Mutating a minibinder against a DUF995 domain-containing protein

The target is a DUF995 domain-containing protein from Hyphomicrobiales.

Target sequence: MMRALAVLLFSALAVPQAFADRLDAREIRQVVPGDWSGTYKDAPIVLSIAADGTVKGRYSGISATGHWTIKRVRDGDDRICLTFSSIISATKCGELFRSGNSVIYGYINRGKPRLWLRRS

Starting binder: DEEYEVNPEKAKAFKNFLKRVLREYGKEVTEEEKKELRKIIKIVKKVLKDYKKNGRADPHLLLDPIEWFIKFTAKYPEIAKEFQREIN

Modelled complex:
Amino acid sequence: MMRALAVLLFSALAVPQAFADRLDAREIRQVVPGDWSGTYKDAPIVLSIAADGTVKGRYSGISATGHWTIKRVRDGDDRICLTFSSIISATKCGELFRSGNSVIYGYINRGKPRLWLRRS
Amino acid sequence: DEEYEVNPEKAKAFKNFLKRVLREYGKEVTEEEKKELRKIIKIVKKVLKDYKKNGRADPHLLLDPIEWFIKFTAKYPEIAKEFQREIN
């Protein structure tokens, strides 16, 4: 009984999840290429992301091609930038996080990710 | 952090496209959707007028209209296909 309590208490001192989840530029380049499905601002989005910096996506009923880049920050707060161009050109940059090998999320607003993706 | 910029040539094409949607699909879309399409046409006209006068326009005026339009095309696949071909 006391050994089980000690193990549980020691586990509560683990490093915070937020630091372990954040991707730096190298990790973004390794993790991000691939096929993804999920939500952007609570609506369905599908992305095909290529290592060469191209992105193909579908957001609701509209498909688009765009580009992704990495904005490197000296203190390790590297950001992914997604750009799509149509009637407006929109570039959105933000920190990117992972959850295991199959989920990435980012563009946090008030504690909630605006972009949430599962590997397809 | 976010950056937006209006493409005035595509904004003009979008205005003309919306007018055509009203003309050609007016019997198929709802009265509420027609009202919203007319509202968006007015916003795009203002954006184009601002560009003509000032050499630039506020892209934030188009964010909600474009979001509404994208969701609207999910209900009308032929309109989505024409938009994809002509604007995107």

Each effect rests on a computed assessment of the interface, so structures and outcomes alike are predictions, not measurements.

Binder Q84, in helix 4, lies against target S63 and hydrogen-bonds to its backbone. True or false: with Q84N, the binder holds the target less well than the starting design? False; predicted binding improves, and Q84N is kept. N84 bonds to the backbones of target G61 and S63 and touches I62. The shorter amide probably fits this stretch of backbone better.

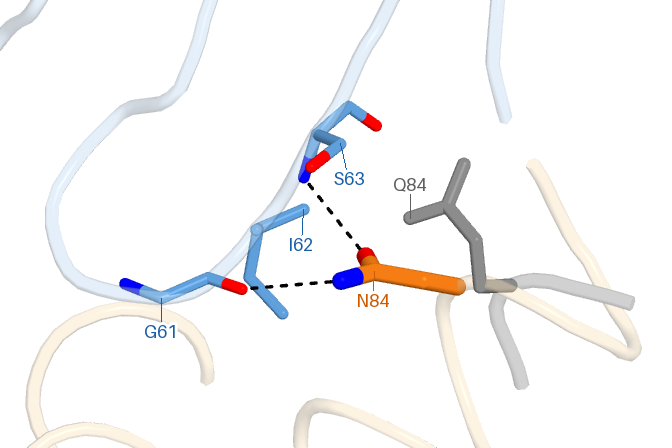
Q84N near target G61, I62 and S63, with the old side chain gray, the new one orange and target residues blue. Each close-up shows one of several predicted models, with close polar atoms joined by dashes; the text counts only contacts that most of the models share.

Should N84E, which replaces that amide, be avoided? Yes, predicted binding drops sharply, so N84 stays. E84 still bonds to target S63 but loses G61 and I62. Glutamate is longer and cannot donate a hydrogen bond, which may explain the loss.

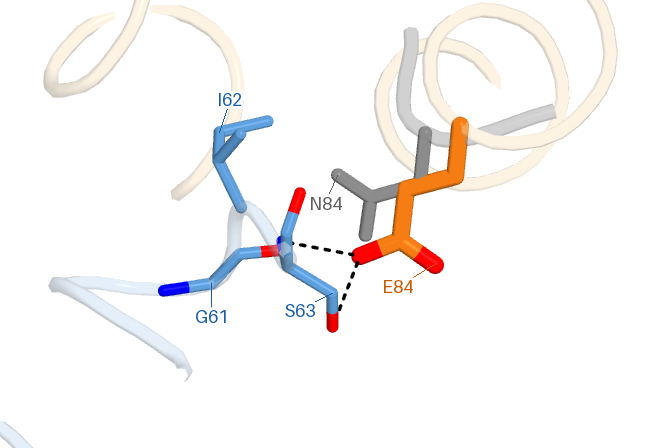
N84E near target G61, I62 and S63.

Binder I66, in helix 3, rests against target I87 and I88. Should we expect I66L to boost binding? No, expect about the same, and I66 stays. Leucine covers both target isoleucines too, so either greasy shape seems to serve.

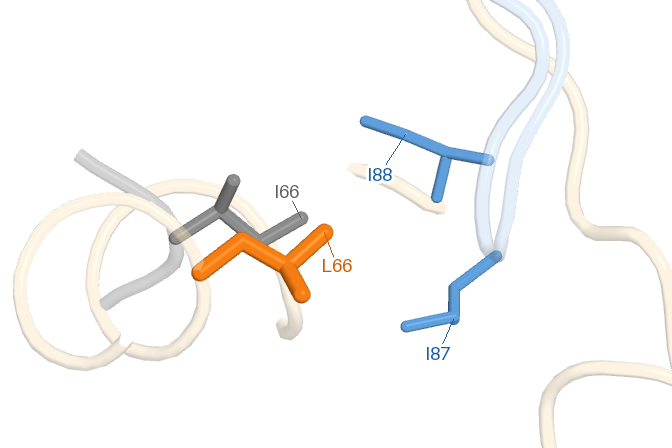
I66L near target I87 and I88.

Binder D1 pairs with target R79 and contacts C93, K10 touches target S86, A74 grazes target S60, and F83 meets target I62 and I87. Do D1M, K10H, A74Q and F83W together make the binder stick better? No, predicted binding is far worse, and all four are dropped. H10 and Q74 add hydrogen bonds, but M1 loses the salt bridge, while binder E67 leaves target Y59 and binder I70 leaves target I62. Lost charge or crowding by tryptophan could be responsible; no mutation is tested alone.

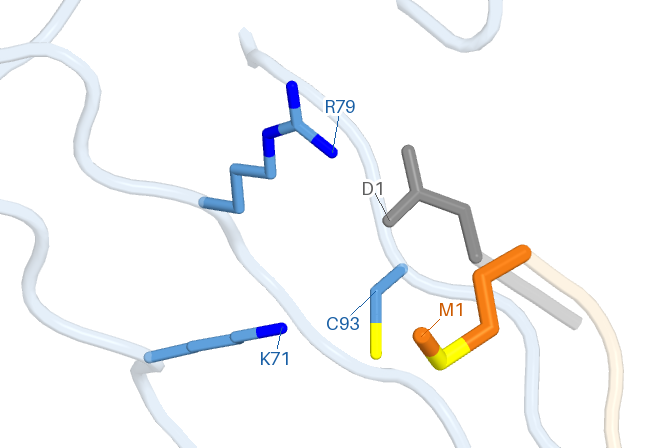
D1M near target K71, R79 and C93.

Binder I70, in helix 3, sits against target Y59 and I62. What does I70A do to binding? It enhances predicted binding and joins Q84N in the best design so far. Alanine keeps both contacts. Binder F69, T73 and A74 now reach target I62, G61 and S60 respectively, though T73 leaves I62. A smaller side chain probably lets the helix settle closer.

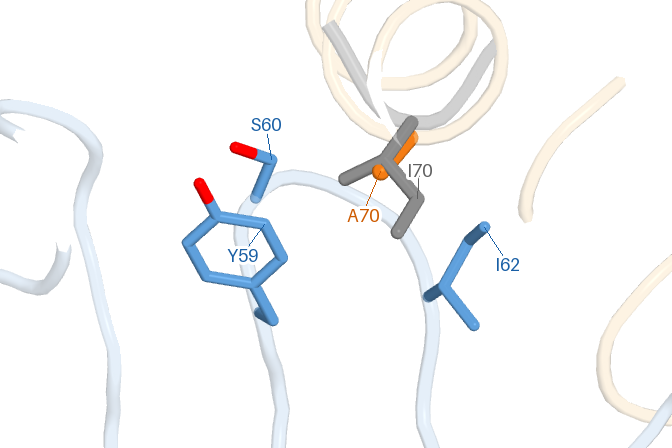
I70A near target Y59, S60 and I62.

With A70 in place, binder N84 still bonds to the backbones of target G61 and S63. True or false: N84E now weakens binding? True, the binder is predicted to bind less well, and N84 stays. E84 only brushes target S63, again suggesting that the backbone there suits a short amide.

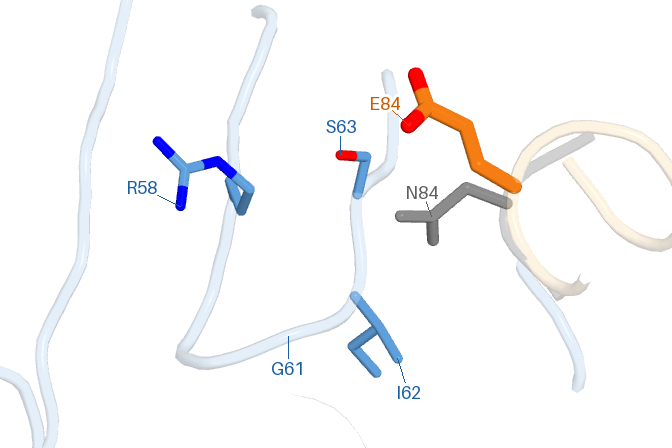
N84E near target R58, G61, I62 and S63.

Binder A80, in helix 4, lies against target G61. Should A80I be avoided? Yes, predicted binding falls steeply, so A80 stays. Isoleucine still touches G61, but binder A70 loses target I62 and binder T73 loses target G61. The extra bulk probably props the helices away from the target.

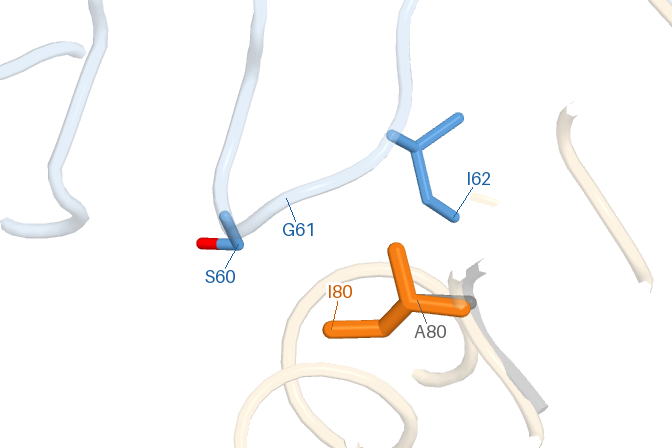
A80I near target S60, G61 and I62.

Binder E3, in the strand, pairs backbone to backbone with target T91. In helix 3, E67 bonds to and leans on target Y59, A74 touches target S60, and K75 has no lasting partner. Should we expect E3T, E67D, A74G and K75N to boost binding? Yes, a boost is predicted, and all four are carried forward. T3 and D67 keep the hydrogen bonds, G74 only skims the target, and N75 stays free. Binder A70 gains a bond to target S60, and binder K71 one to the backbone of target K41. Smaller side chains may let helix 3 sit better, but no single mutation can take the credit.

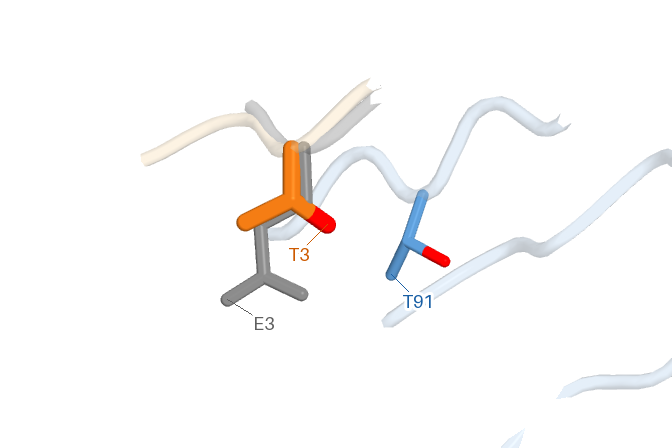
E3T near target T91.

Binder Y4 touches target A90 and bonds to K92, L63 grazes target I88, I66 covers target I87 and I88, and D67 bonds to target Y59. Do Y4Q, L63F, I66W and D67K together strengthen binding? No, predicted binding is much worse, and none is kept. F63 and W66 do contact the target, but Q4 and K67 lose their hydrogen bonds, and binder D1 lets go of target R79 and C93. The large rings may shift the binder, and K67 may repel target K41, though these effects cannot be separated.

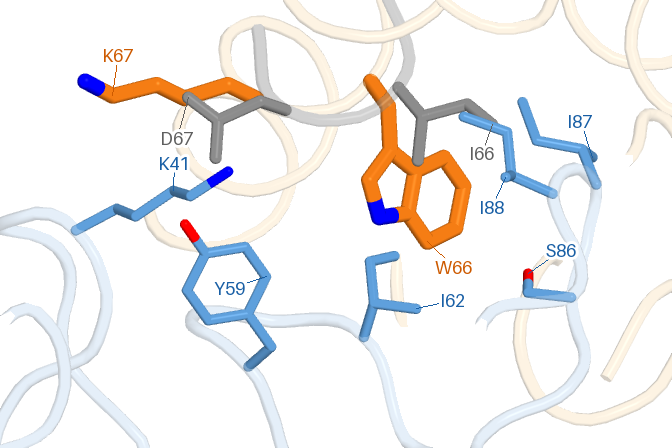
I66W and D67K near target K41, Y59, I62, S86, I87 and I88.

Binder N84 still grips the backbone at target G61 and S63. What does N84L do? It greatly impairs predicted binding and is discarded. Leucine touches target S63 but cannot make the side-chain hydrogen bonds, and binder N88 loses its bond to target S86. Since leucine is close to asparagine in size, the polar group seems to matter as well as length.

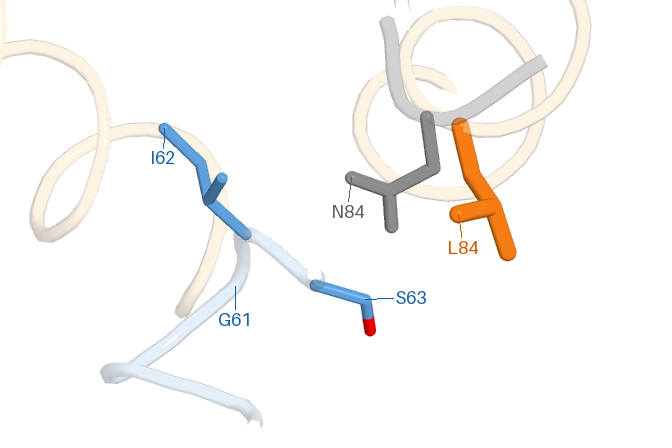
N84L near target G61, I62 and S63.

Binder E5, in the strand, pairs with the backbone of target S89. True or false: E5Q weakens binding? False; the binder is predicted to bind about as well, and E5 stays. The bond persists, presumably because it involves only backbone atoms.

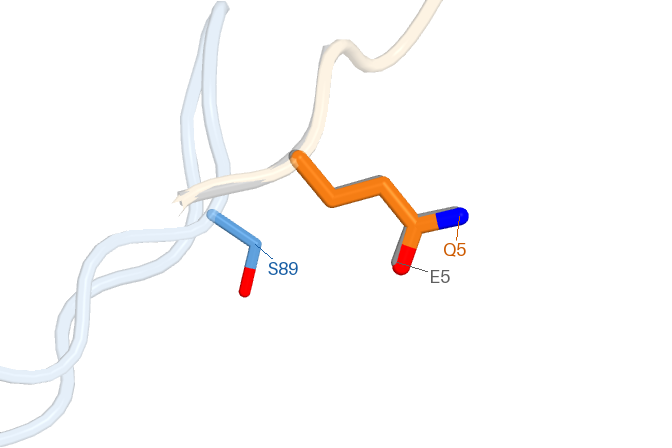
E5Q near target S89.

Binder K71, in helix 3, bonds to the backbone of target K41 and touches A43. Should K71Y be avoided? Yes, predicted binding drops, so the lysine stays. Tyrosine loses both contacts and only grazes target S60, while binder D67 trades its bond to target Y59 for a salt bridge with K41. The rigid ring probably cannot copy the reach of a flexible lysine.

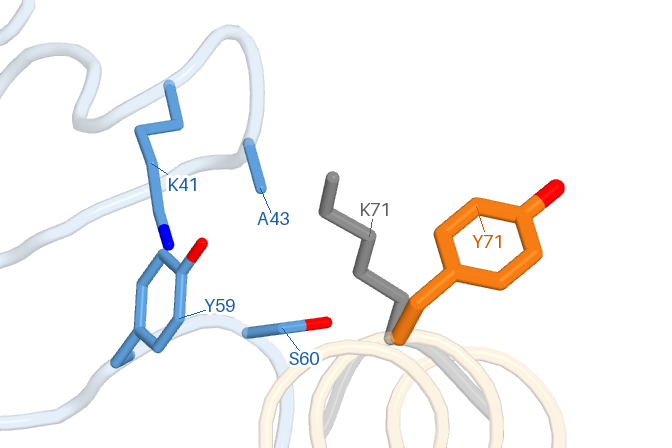
K71Y near target K41, A43, Y59 and S60.

Binder K27, in helix 1, has no lasting contact with the target. Should we expect K27S to boost binding? No, expect little change, and K27 stays. Serine finds no partner either, as fits a position away from the interface.

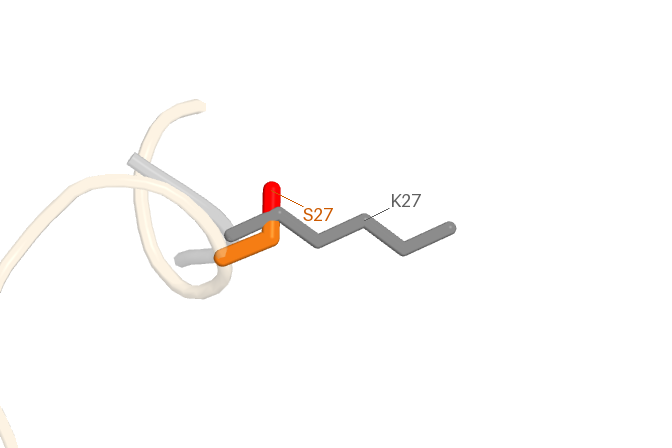
K27S, with no target residue close enough to be drawn.

Binder E5 meets target S89 through its backbone. Does reversing the charge with E5R make the binder stick better? No, predicted binding stays roughly where it was, and E5R is not adopted. The pairing survives, so charge here appears to matter little.

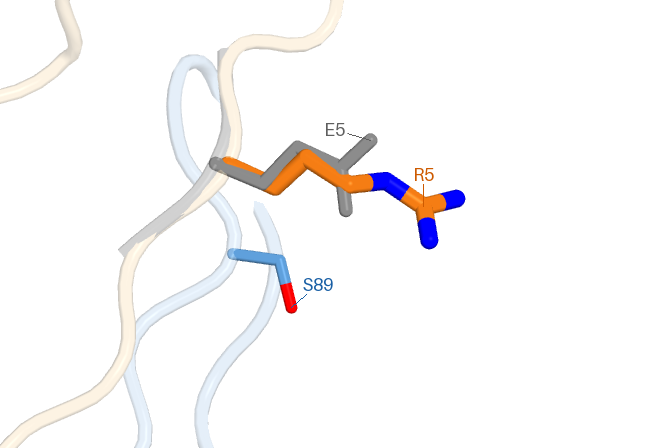
E5R near target S89.

Binder T3 pairs with the backbone of target T91. What does T3L do? It leaves predicted binding essentially unchanged, and T3 stays. Leucine keeps the pairing and makes no contact of its own beyond it.

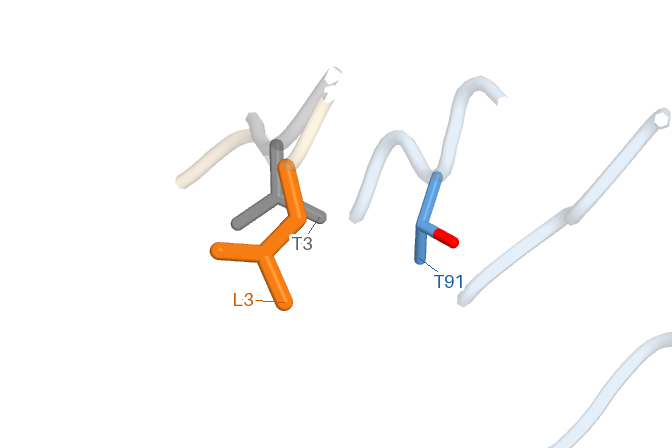
T3L near target T91.

True or false: T3S, at that same position opposite target T91, weakens binding? False; predicted binding is about equal, and T3 again stays. The backbone bond holds with every residue tried here, suggesting that the side chain is secondary.

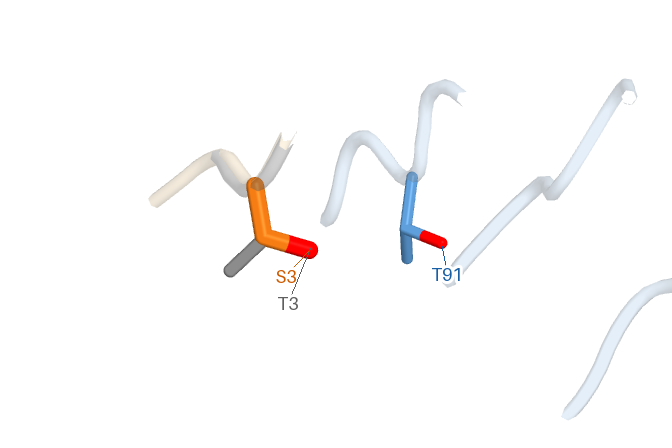
T3S near target T91.

Binder V6, in the strand, only brushes target I87 and I88. Should V6I be avoided? Not necessarily; it is predicted to be neutral, though it is not kept. Isoleucine also just skims them, so one extra carbon apparently fills no useful space.

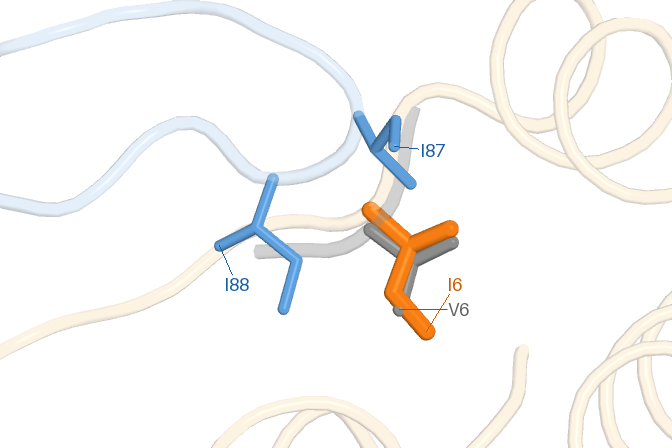
V6I near target I87 and I88.

The best design overall carries E3T, E67D, I70A, A74G, K75N and Q84N. It is predicted to bind far better than the starting design, and its interface is modelled with confidence.

Final binder: DETYEVNPEKAKAFKNFLKRVLREYGKEVTEEEKKELRKIIKIVKKVLKDYKKNGRADPHLLLDPIDWFAKFTGNYPEIAKEFNREIN

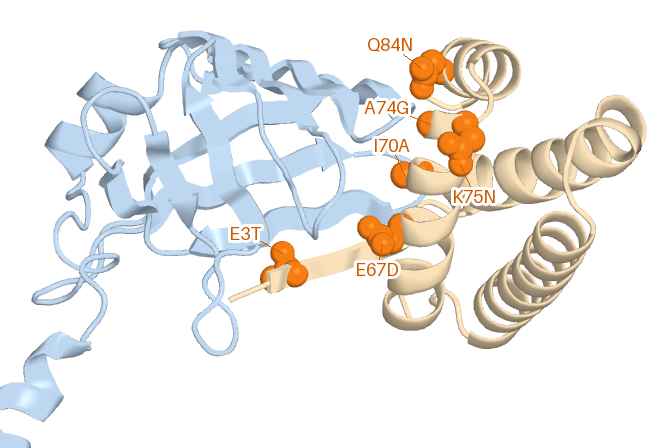
The final complex, with the target pale blue, the binder pale orange and side chains that differ from the start as orange spheres.

The predictions favor a binder whose first residues pair backbone to backbone along target I87 to C93. Binder positions 3 and 5 accept varied side chains. The best design also keeps acidic D1 and E2 against target K71, R79 and K92, and Y4 beside target A90, though none of these is tested alone. Hydrophobic binder residues F14, L62, I66, F69 and F83 cover target I62, I87 and I88, with leucine serving equally at 66.

Around target Y59 to S63, the predictions favor a close fit: alanine at binder positions 70 and 80, and asparagine at 84 to bond with the target backbone. They also favor lysine over tyrosine at binder 71, reaching toward target K41. Avoid extra bulk at 80 and glutamate or leucine at 84. Be wary of tryptophan at 66 or 83, or of losing the acids at 1 and 67, although those changes appear only within groups of mutations predicted to bind much worse.